# Designing a minibinder against a Nostocales sugar ABC transporter permease

A phenylalanine is the only aromatic residue at this site, where a helix lies beside an exposed strand. The target is a Nostocales sugar ABC transporter permease, possibly just one domain of it. All structures and outcomes here come from computation, with no affinity ever measured.

Target: MISTSNVEITISLAELGLEQEELQTQVRKLLPILREVDGVETADVVTVEQAPPNTKAIGGFVWELLTTKINPANIKSLVGFLAKRFGNTNKKVKIKIERNKGDLNVLELEIGDVKDVEPTLKALQDFLENTK

Starting binder: SEEDLEEVAVMTMRLDGILIRVVYYVSKDNRLFRYYYDADTDELLKIEVWDDDADRWVVYWEAN

Co-folded model of the target and the binder:
């Protein structure tokens, strides 16, 4: 039974079209909010040591990439929060969720430029049910 | 992919030793589809559409 293990989620802000200074400002505002979401254990900016090759880093951080550890029971609420925050922005926020990493269970979502978040939440629900 | 479909999610899962990719699309008329592919061969296996009235997925197309 693995339902009690926290899941690592990557949130990409790369497609918001923000200049680096504004990106860092927005990330500094977002992280405390993420850390207060129910079930979130951690929320951090991805470090250059954790990042994929050829990513841009400033001060040792890849400011467009956030990583969050969260109780799987709360992932749906987190995605709903992000969709509400970014849903009227005409910009894409991407979310990657890996579960049982040895089994290659991966979900990738796009939010922020969708008319209705319910189809996205349906896919998430299907993923969580199929990867218990 | 068809120009009238917006991709909203992609998942990859291993089921019974087979790596499957499922892509969720929303059409312009707000119908929800999911396309099943064999992730190793990229062969399209099945398409399902969500039936709001029946609260279930219905086969729209499948390979034979």

The binder has 64 residues, so every number above 100 belongs to the target. The binder's first strand pairs with target V106 and E108, while its sheet covers the helix from P119 past that phenylalanine, F127. Each candidate is built on, and compared with, the best design so far.

## E6->N/V10->T/T12->Y

On the first strand, E6 has no steady contact, while V10 and T12 form backbone hydrogen bonds with E108 and V106. This candidate is predicted to bind more loosely. Both bonds survive and N6 hydrogen-bonds to D116, but M11 loses its packing on L107, which may outweigh that gain.

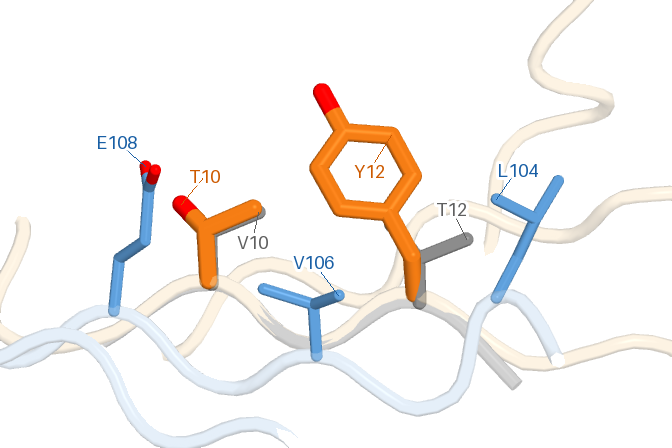
V10->T/T12->Y near target L104, V106 and E108, with old side chains gray, new ones orange and target residues blue. In every panel, a dashed line is a polar contact in that particular model; only those that persist from model to model count as bonds in the text.

## L19->F/Y24->F/N30->F

L19 packs on L104, Y24 lies on A123 and D126 and hydrogen-bonds to the latter, and N30 grazes K115. The predicted consequence is a large loss. F24 keeps the packing but lacks the hydroxyl for that bond. F19 and F30 find no steady partner and W57 leaves K122, so the hydroxyl is only one suspect.

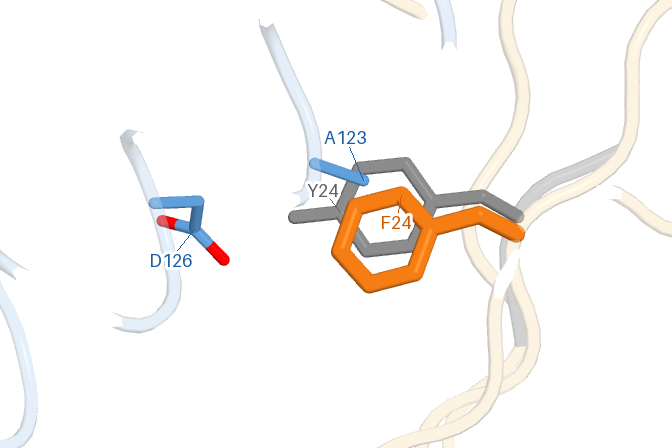
Y24->F beside target A123 and D126.

## E6->H/V10->T/M11->I

E6 has no steady partner, V10 pairs with E108, and M11 packs on L107 and F127. The variant is expected to gain affinity, and all three mutations are carried forward. H6 packs and hydrogen-bonds with D116, while T10 and I11 preserve the old contacts. Histidine plausibly suits an acidic neighbor better than glutamate does, and both branched residues favor strands.

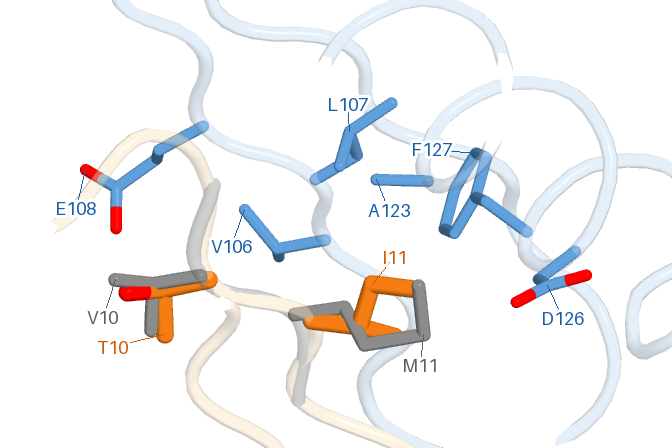
M11->I/V10->T near target L107, E108 and F127.

## A9->Q/I11->Q/V26->D

A9 lightly touches L107, E108, L109 and A123, I11 packs on L107 and F127, and V26 rests on P119. These mutations strongly disfavor binding in the model. No reliable pose emerges, probably because three polar groups now face a largely nonpolar surface.

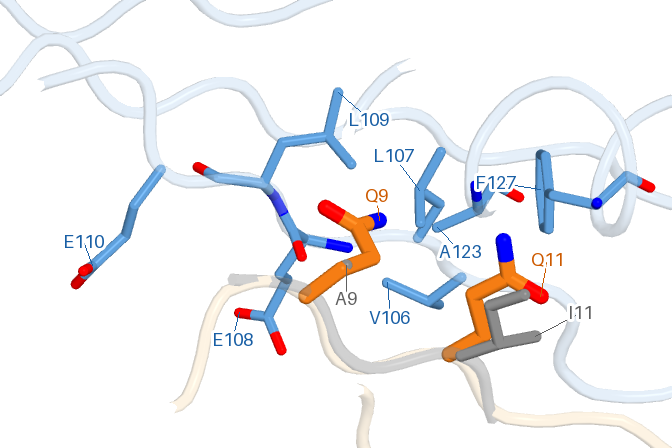
A9->Q/I11->Q laid onto the earlier design's pose, near target L107, L109, A123 and F127.

## A9->F/R14->L

A9 sits between the target's strand and helix, and R14 forms a salt bridge with D103. The result is a far looser predicted binder, with no dependable placement. Phenylalanine may be too bulky for that space, and leucine cannot pair with a charge.

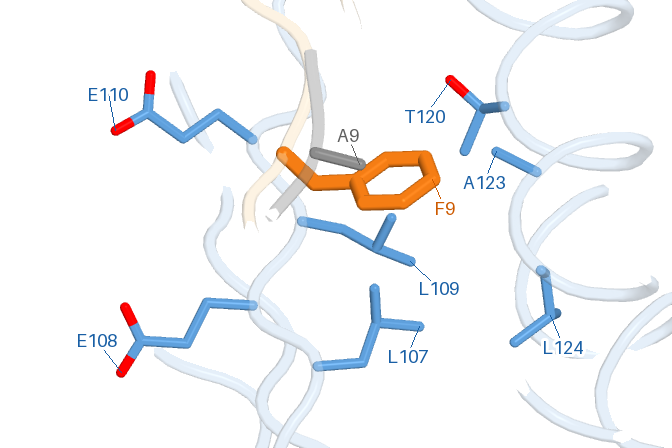
A9->F among target L107, L109, T120 and A123.

## H6->Q/T10->I/L32->I

H6 engages D116, T10 pairs with E108, and L32 packs on P119 and K122. The computed effect is a loss. I10 and I32 keep their contacts, but Q6 bonds to the D113 backbone instead, and V8 shifts from D116 to P119. Giving up the D116 contacts is a plausible cause.

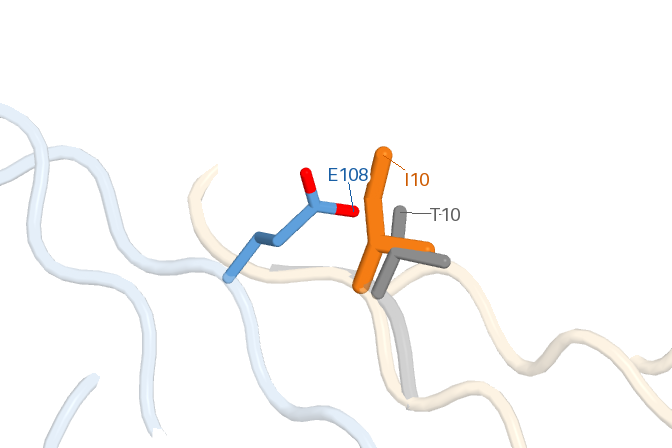
T10->I opposite target E108.

## R14->D/W57->Q

R14 pairs with D103, while W57, on the fifth strand, packs on K122 and hydrogen-bonds to D126. Affinity is expected to drop sharply. D14 packs on L104 and Q57 has no steady contact. Both acidic residues lose a partner, and D14 may also repel D103.

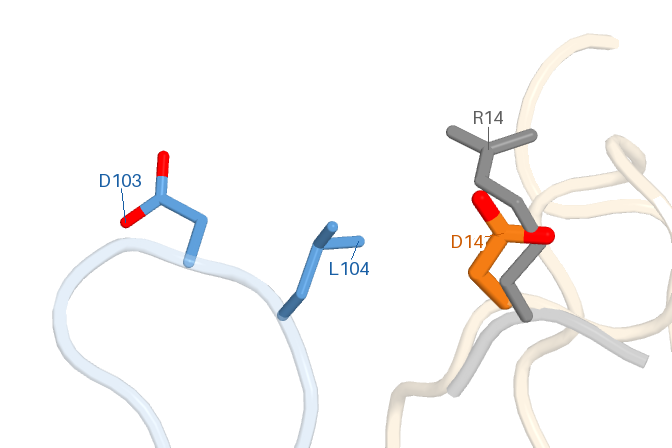
R14->D near target D103 and L104.

## V8->K/W57->A

V8 packs on D116 and bonds to E110 through its backbone, and W57 contacts K122 and D126. The pair heavily disfavors modelled binding. K8 gains a D116 salt bridge and packs on P119, but H6 loses D116, L32 loses P119, and A57 holds nothing steadily. One new ion pair apparently cannot cover those losses.

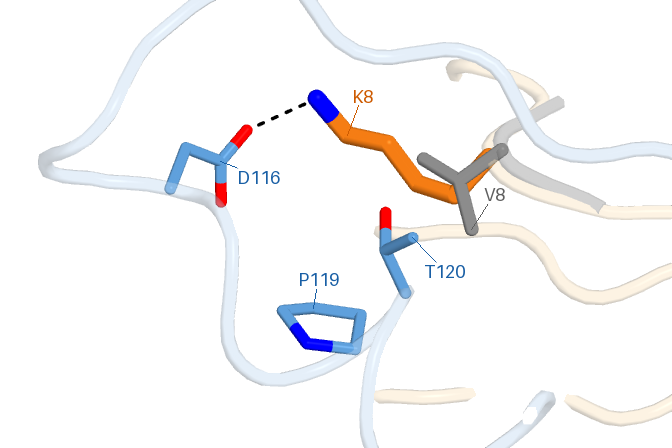
V8->K beside target D116, P119 and T120.

## V8->A/R34->Y

V8 rests on D116, and third-strand R34 forms a salt bridge with D126. This candidate is predicted to bind much more weakly. Its pose is uncertain, perhaps because it sheds both packing and a charge pair along the helix.

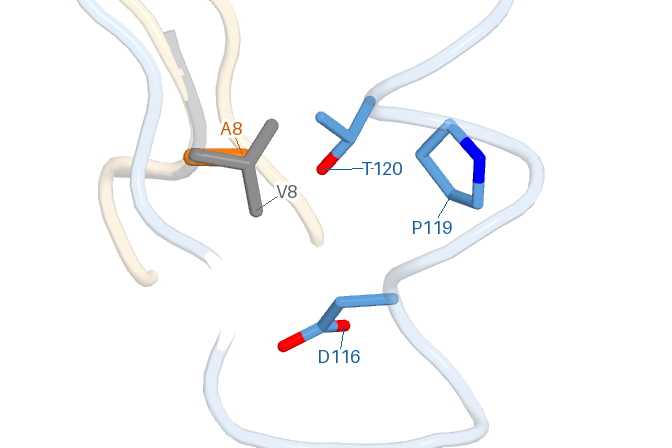
V8->A laid onto the earlier design's pose, near target D116, P119 and T120.

## E7->K/V8->I

E7 only brushes E110, while V8 pairs with that residue's backbone and packs on D116. The prediction is a gain, and both mutations are kept. K7 replaces a like-charge encounter with a salt bridge to E110, and the slightly larger I8 reaches P119 as well as D116. Either could contribute.

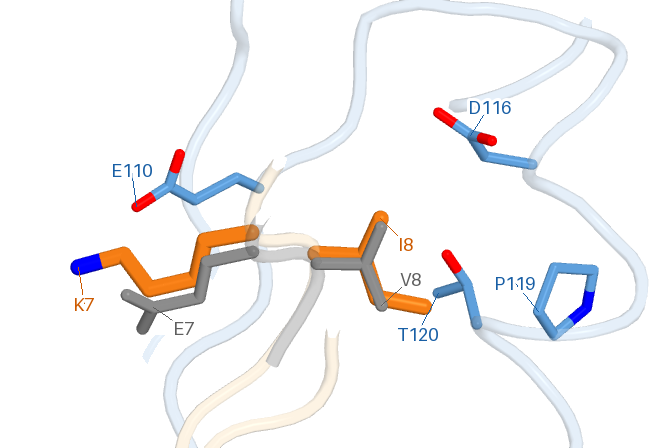
V8->I/E7->K near target E110, D116 and P119.

## I8->A/Y24->H/V26->I

I8 covers D116 and P119, Y24 contacts A123 and D126, and V26 rests on P119. The variant is expected to lose much of its affinity. I26 holds P119 and I11 picks up A123, but A8 loses D116, H24 loses D126, and the K7 salt bridge disappears. The shorter side chains at 8 and 24 probably lack the reach.

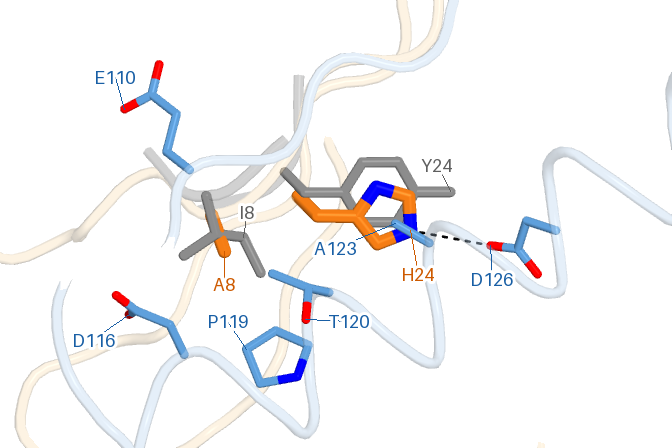
I8->A/Y24->H near target D116, P119, A123 and D126.

## T12->Y/D52->K

T12 pairs with V106, and D52, in a loop, has no steady contact. The modelled influence on binding is about neutral, so neither is kept. Y12 adds packing on V106 and K52 forms a salt bridge with E118, while M13 loses N130. These changes may cancel, or simply matter little.

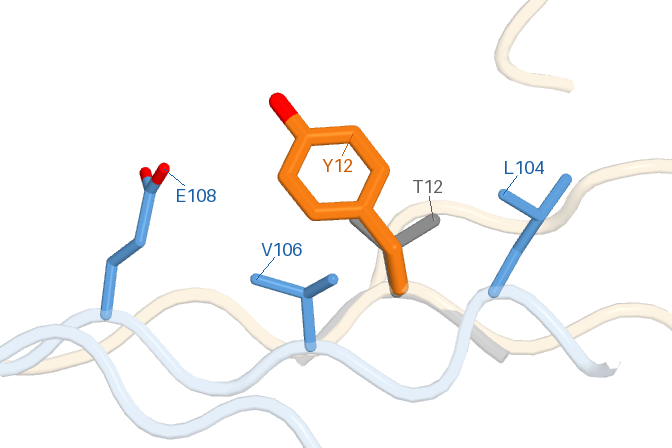
T12->Y near target L104, V106 and E108.

## N30->W/R34->Y/W57->H

N30 skims K115, R34 pairs with D126, and W57 now only grazes K122 and D126. Predicted binding is far looser. W30 packs on K115, but Y34 makes only glancing contacts and H57 none that last. The missing D126 salt bridge is a likely cost, though it is not isolated.

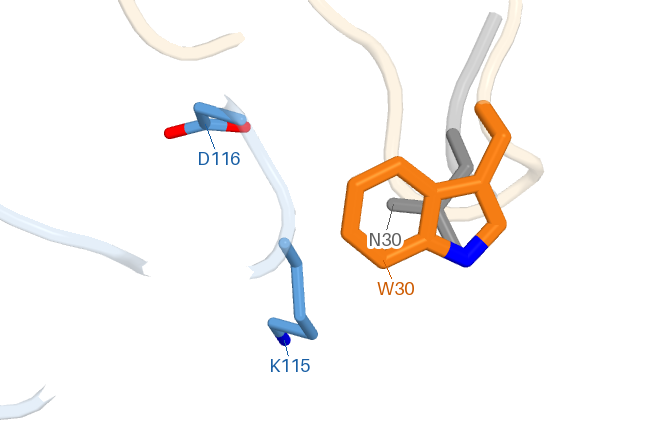
N30->W beside target K115 and D116.

## T12->Y/I20->V

T12 bonds to the V106 backbone, and second-strand I20 has no steady contact. The predictions show essentially no difference, and neither is kept. Y12 again packs on V106, and V20 stays uninvolved. Extra bulk at 12 therefore seems tolerated but unrewarded.

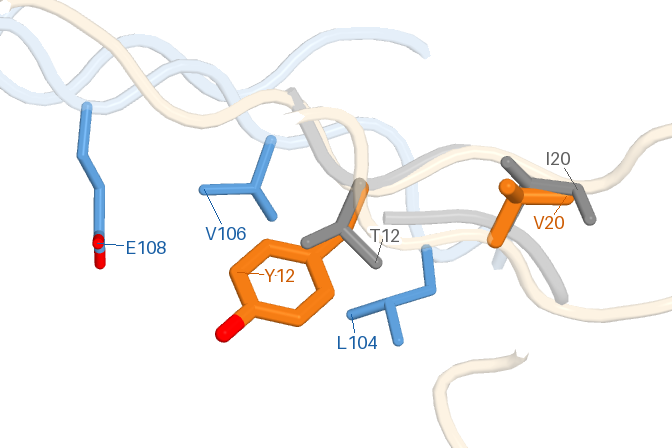
T12->Y/I20->V, with target L104, V106 and E108.

## H6->W/Y24->K/V26->E

H6 holds D116, Y24 holds A123 and D126, and V26 covers P119. The variant is expected to lose affinity badly, and has no convincing pose. Lysine might seem to suit D126, but charges at 24 and 26 are probably costly against nonpolar A123 and P119.

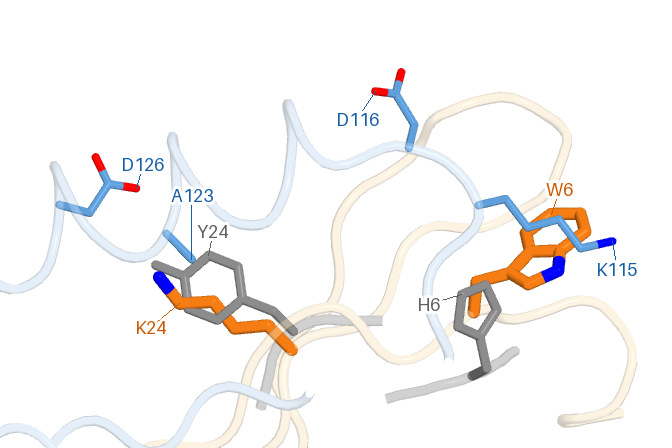
Y24->K/H6->W near target D116, A123 and D126.

## A9->I/T10->I/Y24->M

A9 sits lightly against L107, L109 and A123, T10 pairs with E108, and Y24 bonds to D126. Together these strongly disfavor computed binding, leaving no trustworthy pose. An earlier candidate docked with I10, so crowding at 9 or losing the tyrosine looks more likely to be responsible.

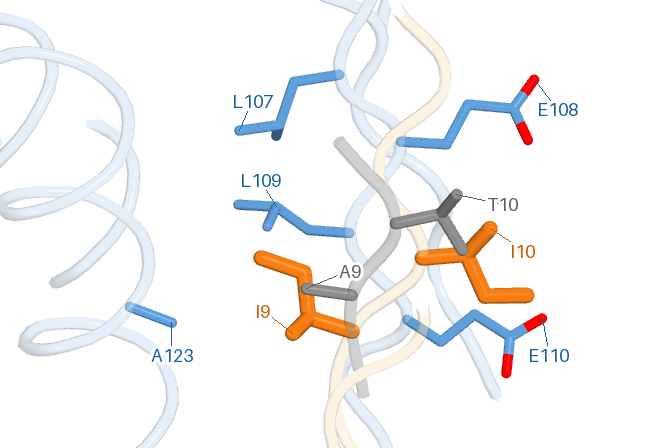
A9->I/T10->I near target L107, E108, L109 and A123.

## I8->L/L19->E/L32->Q

I8 packs on D116 and P119, L19 on L104, and L32 on P119 and K122. This is a much looser binder in the model. L8 retains its contacts, but E19 hardly reaches L104 and Q32 loses K122. The K7 salt bridge and the packing of H6 and V26 also go, suggesting that the polar replacements unsettle the wider fit.

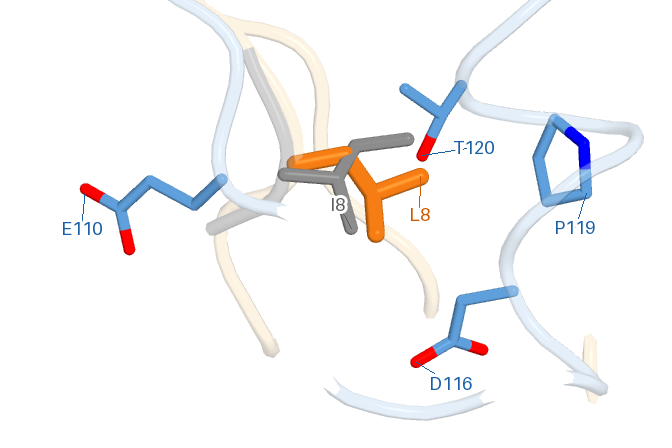
I8->L near target E110, D116 and P119.

## I8->V/M13->I/R14->H

I8 spans D116 and P119, M13 packs on N130, and R14 now just brushes L104 and N105. The predicted consequence is a loss. I13 adds N105 and F127, and H14 packs on D103 and makes a backbone hydrogen bond to N105. V8 loses P119, which may matter more, though the contacts alone do not settle it.

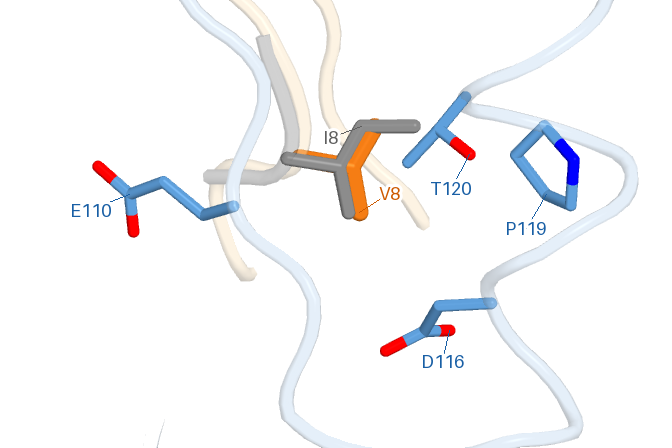
I8->V near target E110, D116 and P119.

## The final design

The overall best carries E6->H/E7->K/V8->I/V10->T/M11->I. It is predicted to bind far better than the starting design, with a confidently modelled interface.

Final binder: SEEDLHKIATITMRLDGILIRVVYYVSKDNRLFRYYYDADTDELLKIEVWDDDADRWVVYWEAN

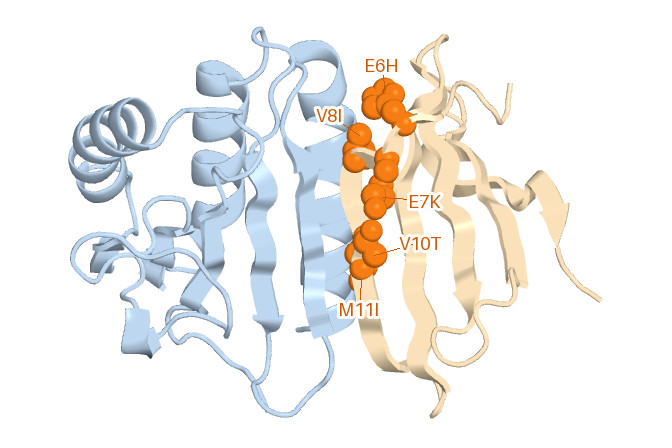
The final complex, with the target pale blue, the binder pale orange and the mutated side chains as orange spheres.

## What this target wants from a binder

The predictions favor a strand whose positions 8, 10 and 12 pair with the backbone of target E110, E108 and V106. Along it, they favor histidine at 6 for D116, lysine at 7 for E110, isoleucine at 8 for D116 and P119, a small residue at 9, and a hydrophobic one at 11 for L107 and F127.

Across the sheet, they favor nonpolar packing from L19 on L104, V26 and L32 on P119, and W50 on K122, with Y24 and R34 both engaging D126.

Because mutations always came in groups, these assignments are inferences. The predictions argue against bulk at 9, polar residues at the nonpolar contacts, replacing W57, and trading away the partners of D116 or D126 for new contacts at the edge.